Side-chain recognition between a nanobody and an SCP2 domain protein

The target is an SCP2 domain-containing protein from Bacillaceae, and the sequence used here may represent one domain of it: MQDKESVPRNKAYIDYRILRCTLMEQLAKSFIQELEQKQHVFQVLQNRRLTVHFHSEAEHLYLRIEDGRADVISPIECEMEIYGPKTTLTHLFQKKIKLRQLMKEQPIQIKGPFRSILLLETILYLGKN

Its binding site is a short strand with the loops and helices on either side, a surface that combines exposed backbone, hydrophobic side chains and basic residues. The binder is a 124-residue nanobody with this starting sequence: EVQLVESGGGVVQPGRSLRLSCAASGFTFSNYRMHWVRQAPGKGLEWIGNIFDESYRNYNPSLKSLVTISRDDSTNTLYLQMNSLRAEDTAIYYCARAMFWNYYGDFLLSLDSWGKGTLVTVSS

Folding the sequences together gives this model.
Amino acid sequence: MQDKESVPRNKAYIDYRILRCTLMEQLAKSFIQELEQKQHVFQVLQNRRLTVHFHSEAEHLYLRIEDGRADVISPIECEMEIYGPKTTLTHLFQKKIKLRQLMKEQPIQIKGPFRSILLLETILYLGKN
Amino acid sequence: EVQLVESGGGVVQPGRSLRLSCAASGFTFSNYRMHWVRQAPGKGLEWIGNIFDESYRNYNPSLKSLVTISRDDSTNTLYLQMNSLRAEDTAIYYCARAMFWNYYGDFLLSLDSWGKGTLVTVSS
């Protein structure tokens, strides 16, 4: 029974508790689960690749979307970077609003190719209820 | 290495038209917004406009009736058509690639790669 979720027994459990998800990671993972339940969005993502680094102050989130899959991943150099206030970045995963419209209303800085910005907008908008 | 090379500049008479070209290499051209910017002698940079595709073109309002920006992704070439040229259109004309996008910032700050420019002189 000690091998079940009752009590941490070694340094691996300490690492698990240190590695608990940030709010942005939690929201992104929830968004990914919803996105992957939508077959029509899955088809739009075929033959598409995008890596995005979201950051706000000390909080960072790295996403990879490739060949119909979306994942929160370990830190890498991404083709897109998005910087902004934490509340604004969490809205990207929660509110049914297009990215370019949100950018007109709230302070976000984006670096990357414009086609990647359009692809991310499509993913974020279509993946939300 | 990103390279942008403008051409088609020269001396033209007032009232005439001129088409500038910009050859791009070293990046996937079709993925990026492209801009034209000019600088008249002794003046600051003046943004002319940008393009991504047929549905994404924006122009400096003061120049909108005088210029048309187009691109050919199959030849990696950006174009600037200028009509009814005036002496005040004398400038060095630059093409530039946008990497940074910020609705609250100056468009010029989003331009991470620039050509060396081509001189247009409008003179009798």

Nothing here is measured experimentally: all structures and outcomes are computational predictions. Residues are numbered sequentially along each chain, without an antibody numbering scheme.

In the starting model, the binder's CDR1 loop lies against target P113, F114 and R115, and CDR2 covers target F114, R115 and L118. CDR3 follows the target strand from Q109 to K111 and reaches the helix bearing M103. Each trial makes one mutation in the reference, meaning the best design so far, and is judged against it.

Trial 1, N31->T in CDR1, is predicted to bind far worse. The binder's asparagine makes backbone hydrogen bonds with target F114 and R115, and it also hydrogen-bonds to R115 separately while lying against it. With threonine, the complex cannot be modelled with confidence. A side chain that branches so close to the backbone may be unable to reproduce this arrangement.

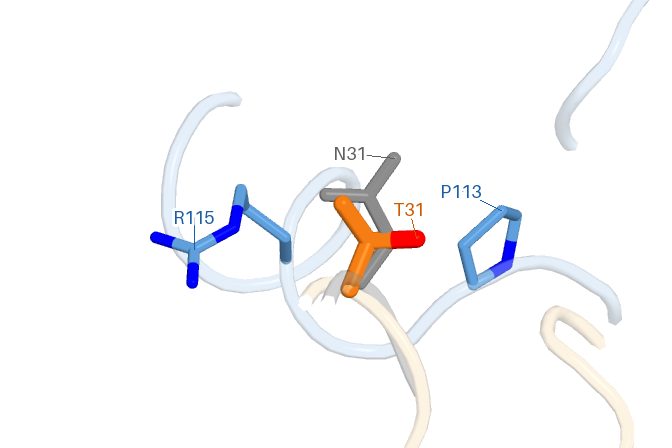
N31->T is overlaid on the reference pose near target P113 and R115, with the old side chain gray, the new one orange and target residues blue. In every panel, a dashed line is a polar contact in that particular model; only those that persist from model to model count as bonds in the text.

In trial 2, N31->W is inferior by the score. The contacts of asparagine with target F114 and R115 give way to an uncertain binding pose. The large indole ring is plausibly hard to accommodate where the backbones approach so closely, and the starting design remains the reference.

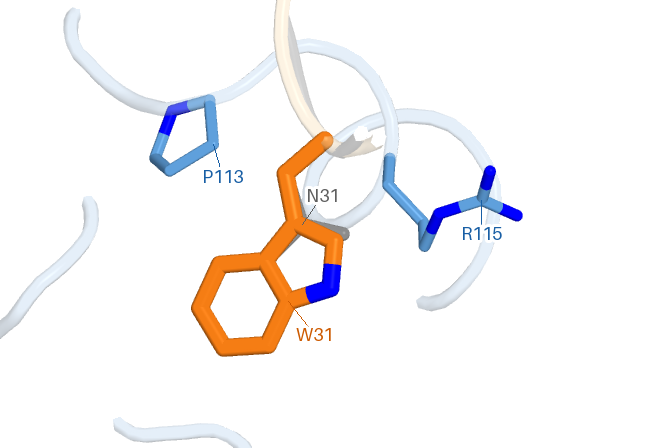
N31->W is overlaid on the reference pose beside target P113 and R115.

Trial 3 makes L109->A in CDR3 and leaves predicted binding about the same. Neither leucine nor alanine keeps a steady contact with the target, which probably explains why trimming the side chain matters so little. Binder Y104 loses its packing against target Q106 at no evident cost. The mutation is not carried forward.

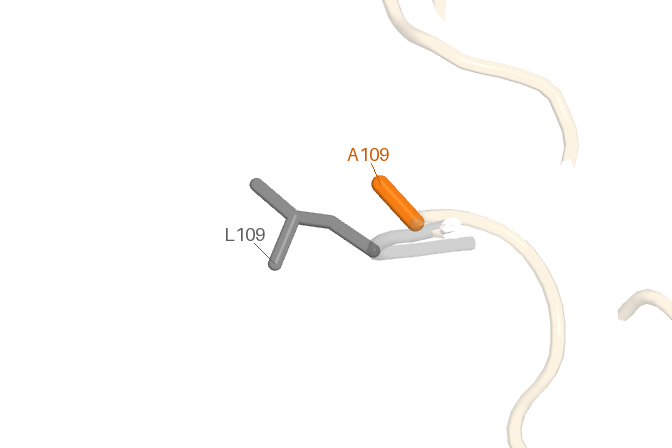
L109->A is shown with no target residue close enough to be drawn.

W101->Y, the CDR3 mutation of trial 4, is expected to help greatly. Tryptophan sits against target R100, M103, F114 and I117, while its backbone hydrogen-bonds to that of target I110. Tyrosine gives up the R100 contact and keeps the rest. Nearby, binder Y103 leaves target M103 and gains contact with E105, Q106 and P107, while binder Y104 loses its hydrogen bond and packing with target Q106. The smaller ring may fit this largely hydrophobic patch better and let the neighbouring part of CDR3 resettle. This variant becomes the reference.

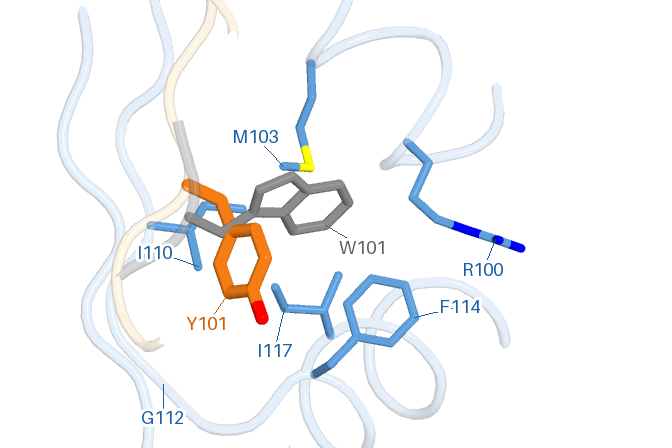
W101->Y is shown among target R100, M103, I110, G112, F114 and I117.

Trial 5 introduces Y56->W in CDR2, and the variant is far inferior by the score. Tyrosine rests against the aromatic side chain of target F114, whereas the tryptophan variant has no reliable pose. Aromatic character alone appears insufficient here, perhaps because the fused ring is too wide for the space beside F114.

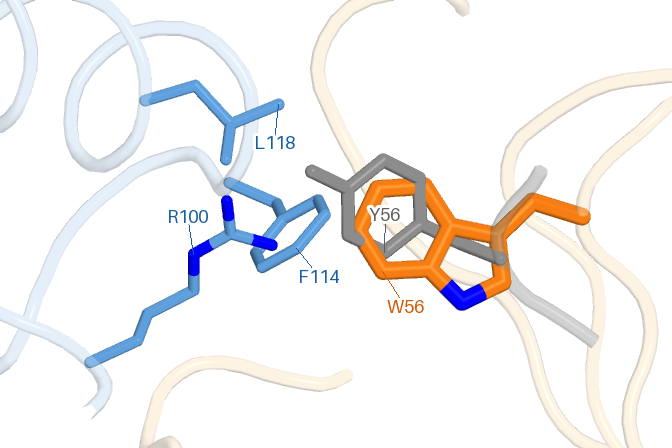
Y56->W is shown with target R100, F114 and L118.

With F52->K in CDR2, trial 6 is predicted to bind much worse. Phenylalanine lies across target F114, R115 and L118, and after its replacement the binder cannot be placed with confidence. Lysine removes a broad nonpolar face and brings a positive charge near target R115, either of which could account for the loss.

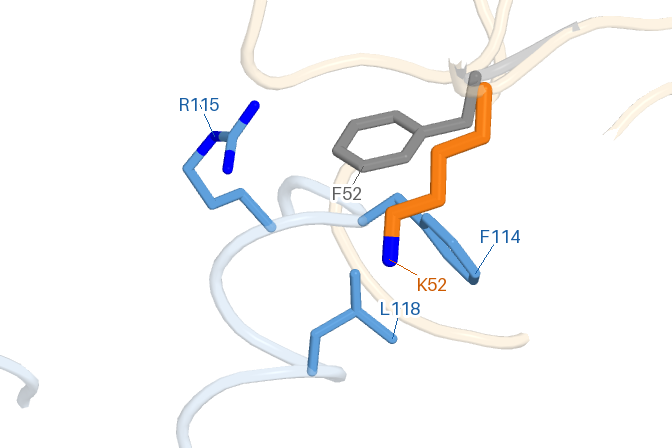
F52->K is superimposed on the reference pose with target F114, R115 and L118.

Trial 7, N31->Y, is expected to hurt severely. Asparagine supplies hydrogen bonds to target F114 and R115, but the tyrosine model is too uncertain to show what replaces them. Taken with the threonine and tryptophan variants, it suggests that this position tolerates neither branching next to the backbone nor a bulky ring.

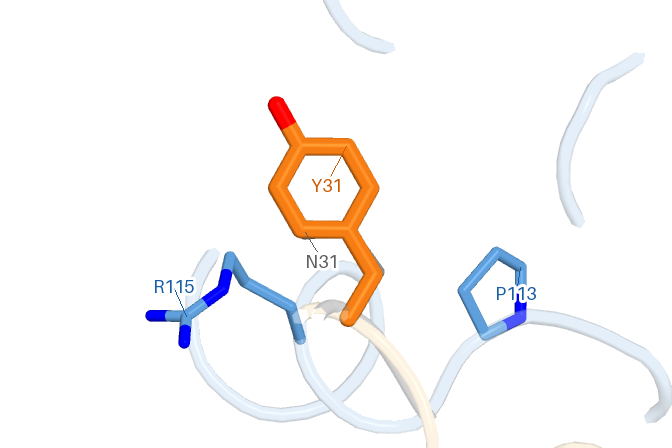
N31->Y is laid onto the reference pose next to target P113 and R115.

S30->Q in CDR1, trial 8, is roughly level with the reference by the score. Serine hydrogen-bonds to target R115 through its backbone, and glutamine does the same. A main-chain interaction can survive a change of side chain, and the longer glutamine seems to add nothing. Serine stays.

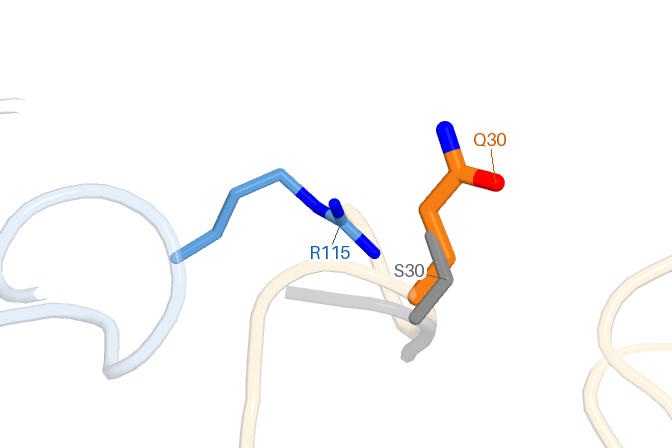
S30->Q is shown beside target R115.

Trial 9 makes F52->P, which is predicted to bind far worse. The ring that covers target F114, R115 and L118 is gone, and no dependable pose emerges. Proline is uncharged, so charge repulsion cannot be a general explanation for the losses at this position. Missing aromatic surface is a likelier common factor, and proline may also distort CDR2.

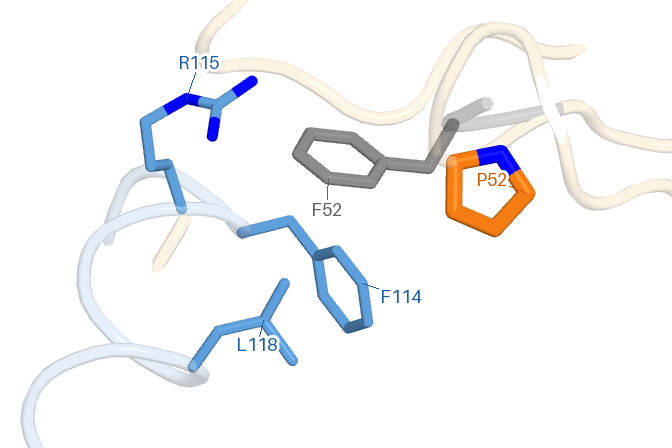
F52->P is overlaid on the reference pose near target F114, R115 and L118.

In trial 10, the CDR3 mutation N102->I is far inferior by the score. Asparagine only grazes target I108 and Q109, yet the isoleucine variant cannot be positioned reliably. Such light contacts do not explain so large an effect. One possibility is that asparagine supports a loop conformation that the branched isoleucine adopts poorly.

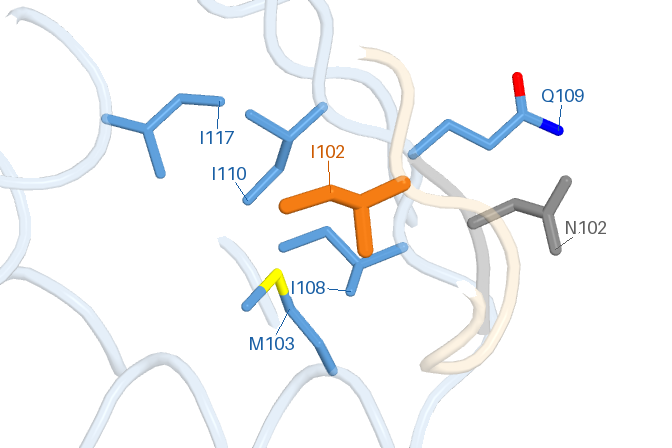
N102->I is shown with target M103, I108, Q109, I110 and I117.

Trial 11, M99->Q in CDR3, is expected to hurt greatly. Like methionine, glutamine lies against target K111 and G112 and forms a backbone hydrogen bond with G112. The difference appears farther along the loop, where binder Y103 loses contact with target E105, Q106 and P107. Exchanging a nonpolar thioether for a polar amide may alter how CDR3 sits, even though the residue keeps its partners.

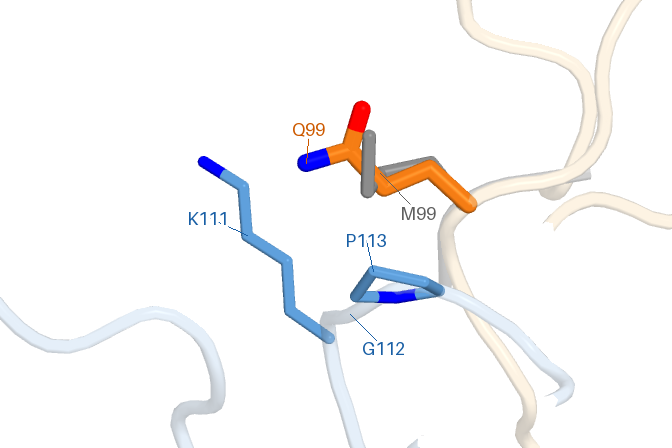
M99->Q is shown alongside target K111, G112 and P113.

The N31->D variant of trial 12 is predicted to bind better. Aspartate retains the backbone hydrogen bonds with target F114 and R115 and the packing against R115. In place of the neutral hydrogen bond from asparagine, it forms salt bridges with target R115 and R48. Unlike threonine, tryptophan or tyrosine, it has nearly the shape of asparagine, so it probably preserves the fit while adding a charge that complements the arginines. The reference now carries N31->D/W101->Y.

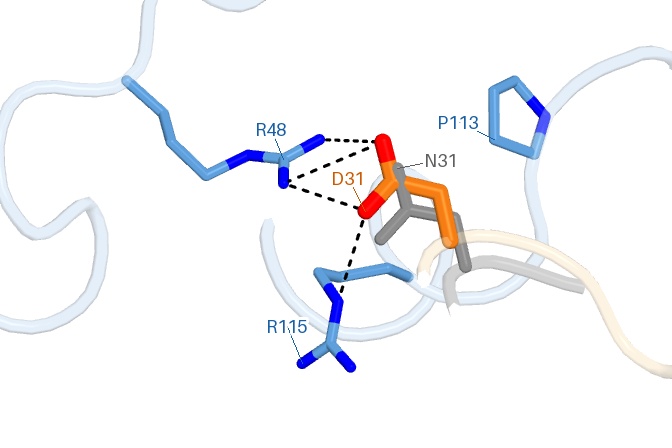
N31->D is shown with target R48, P113 and R115.

Trial 13 makes M99->D and is inferior by the score. Aspartate keeps the contact with target K111 and the backbone hydrogen bond to G112, but no longer packs against G112, and no salt bridge to the lysine appears. Elsewhere, binder F100 gains contact with target Q109 and I110, and binder Y101 exchanges target I117 for R100. Since glutamine and aspartate both fall short, the position seems to prefer the long nonpolar chain of methionine, despite the positive charge nearby.

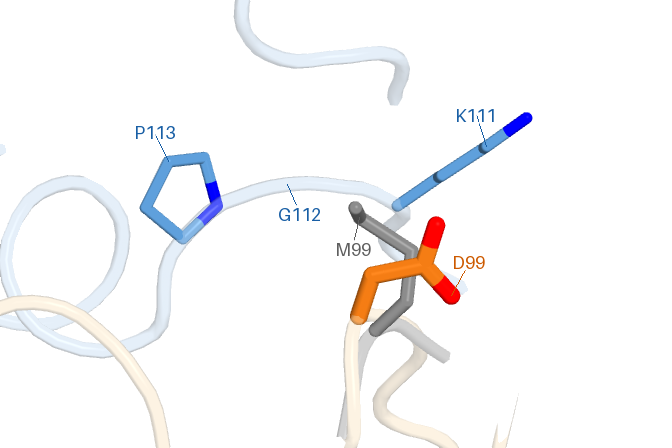
M99->D is shown next to target K111, G112 and P113.

Trial 14 repeats N102->I in the current reference, and it is again predicted to bind much worse. Here asparagine brushes target M103, I108 and Q109, while isoleucine makes no persistent contact. The salt bridge between binder D31 and target R48 also disappears. This change in another loop suggests an indirect effect on how the nanobody is seated, although the mechanism remains uncertain.

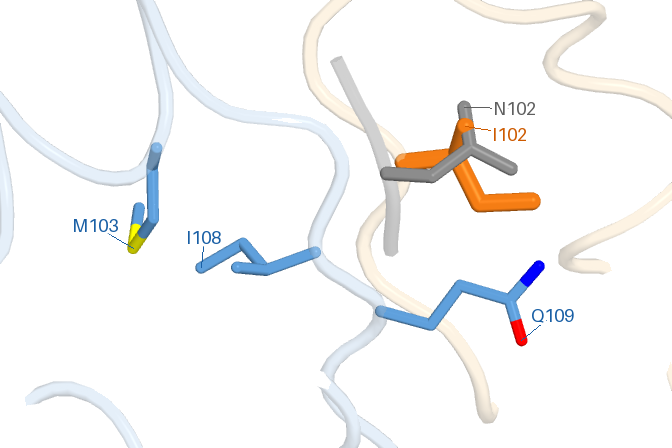
N102->I is shown near target M103, I108 and Q109.

F52->A, in trial 15, is expected to hurt badly. A methyl group replaces the ring that spans target F114, R115 and L118, and the model yields no trustworthy pose. Alanine brings neither the charge of lysine nor the backbone restriction of proline, which strengthens the inference that the ring itself is needed.

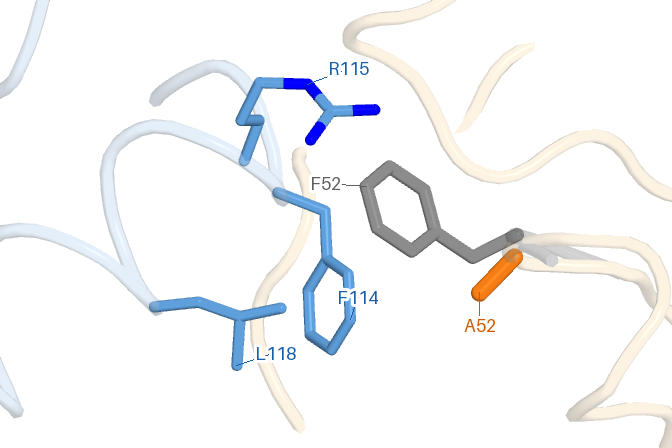
F52->A is laid onto the reference pose beside target F114, R115 and L118.

In trial 16, F52->W is far inferior by the score. Tryptophan offers ample aromatic surface for target F114, R115 and L118, yet the defined packing of phenylalanine gives way to an uncertain complex. With smaller, charged and larger replacements all faring poorly, this patch appears to select for the size and shape of a phenyl ring.

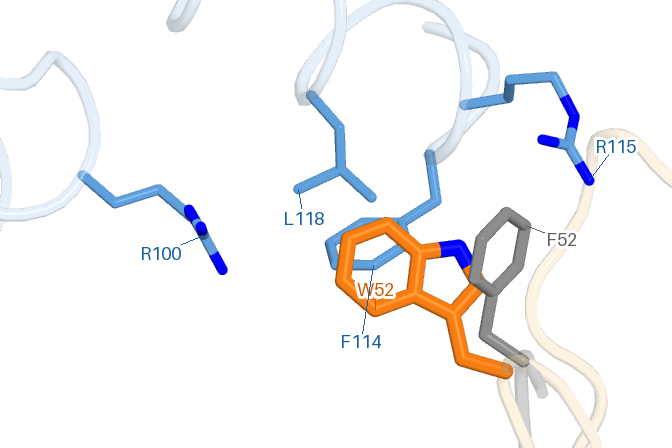
F52->W is superimposed on the reference pose with target R100, F114, R115 and L118.

Trial 17 introduces R33->L in CDR1 and is predicted to bind better. Both arginine and leucine lie against target F114. Binder Y101 also recovers its packing against target M103, a contact seen earlier but not steady in the current reference. Leucine plausibly gives the phenyl ring a more suitable nonpolar partner, and it removes a positive charge facing an already basic site. The mutation is kept.

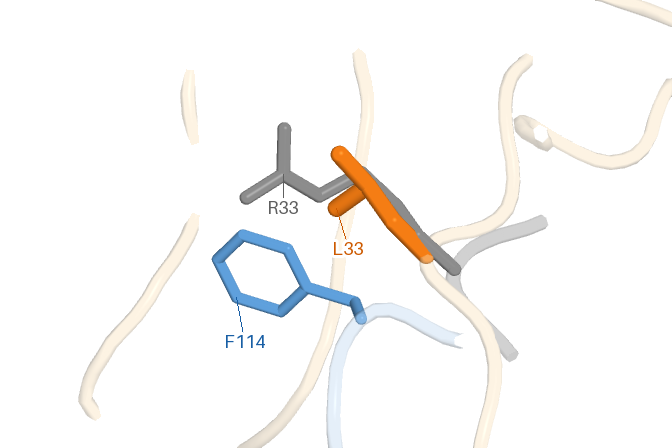
R33->L is shown against target F114.

The best design overall carries N31->D/R33->L/W101->Y. It is predicted to bind far better than the start, and its interface is modelled with confidence. Its sequence is: EVQLVESGGGVVQPGRSLRLSCAASGFTFSDYLMHWVRQAPGKGLEWIGNIFDESYRNYNPSLKSLVTISRDDSTNTLYLQMNSLRAEDTAIYYCARAMFYNYYGDFLLSLDSWGKGTLVTVSS

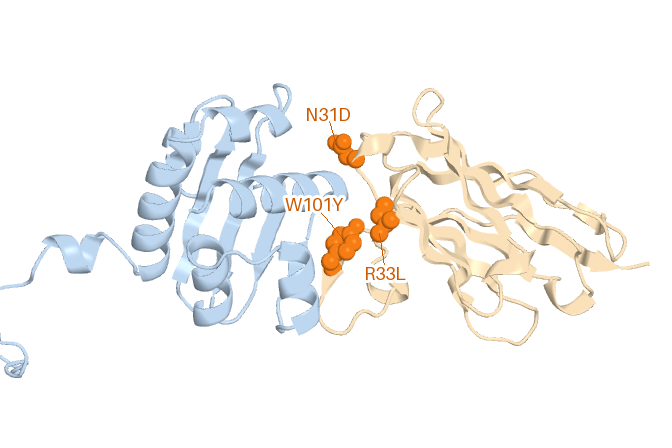
The whole final complex is shown with the target pale blue, the binder pale orange and the side chains that differ from the start as orange spheres.

The predictions favor a binder that surrounds target F114 with well-fitted nonpolar and aromatic side chains: leucine at binder position 33, phenylalanine at 52, and tyrosine at 56 and 101. Beside this cluster, they favor a compact acidic residue, aspartate, at position 31 to pair with target R48 and R115. In CDR3, binder M99, Y101 and Y103 make backbone hydrogen bonds with target G112, I110 and I108, respectively, and the loop appears best served by methionine at 99 and asparagine at 102. Binder positions 30 and 109 tolerate the one replacement tried at each.

The predictions disfavor tryptophan at binder positions 52, 56 and 101, removal of the ring at 52, threonine or a large aromatic residue at 31, glutamine or aspartate at 99, and isoleucine at 102. On this surface, they reward side chains of the fitting size over added bulk, and negative charge where it can form salt bridges without disturbing the backbone pairing.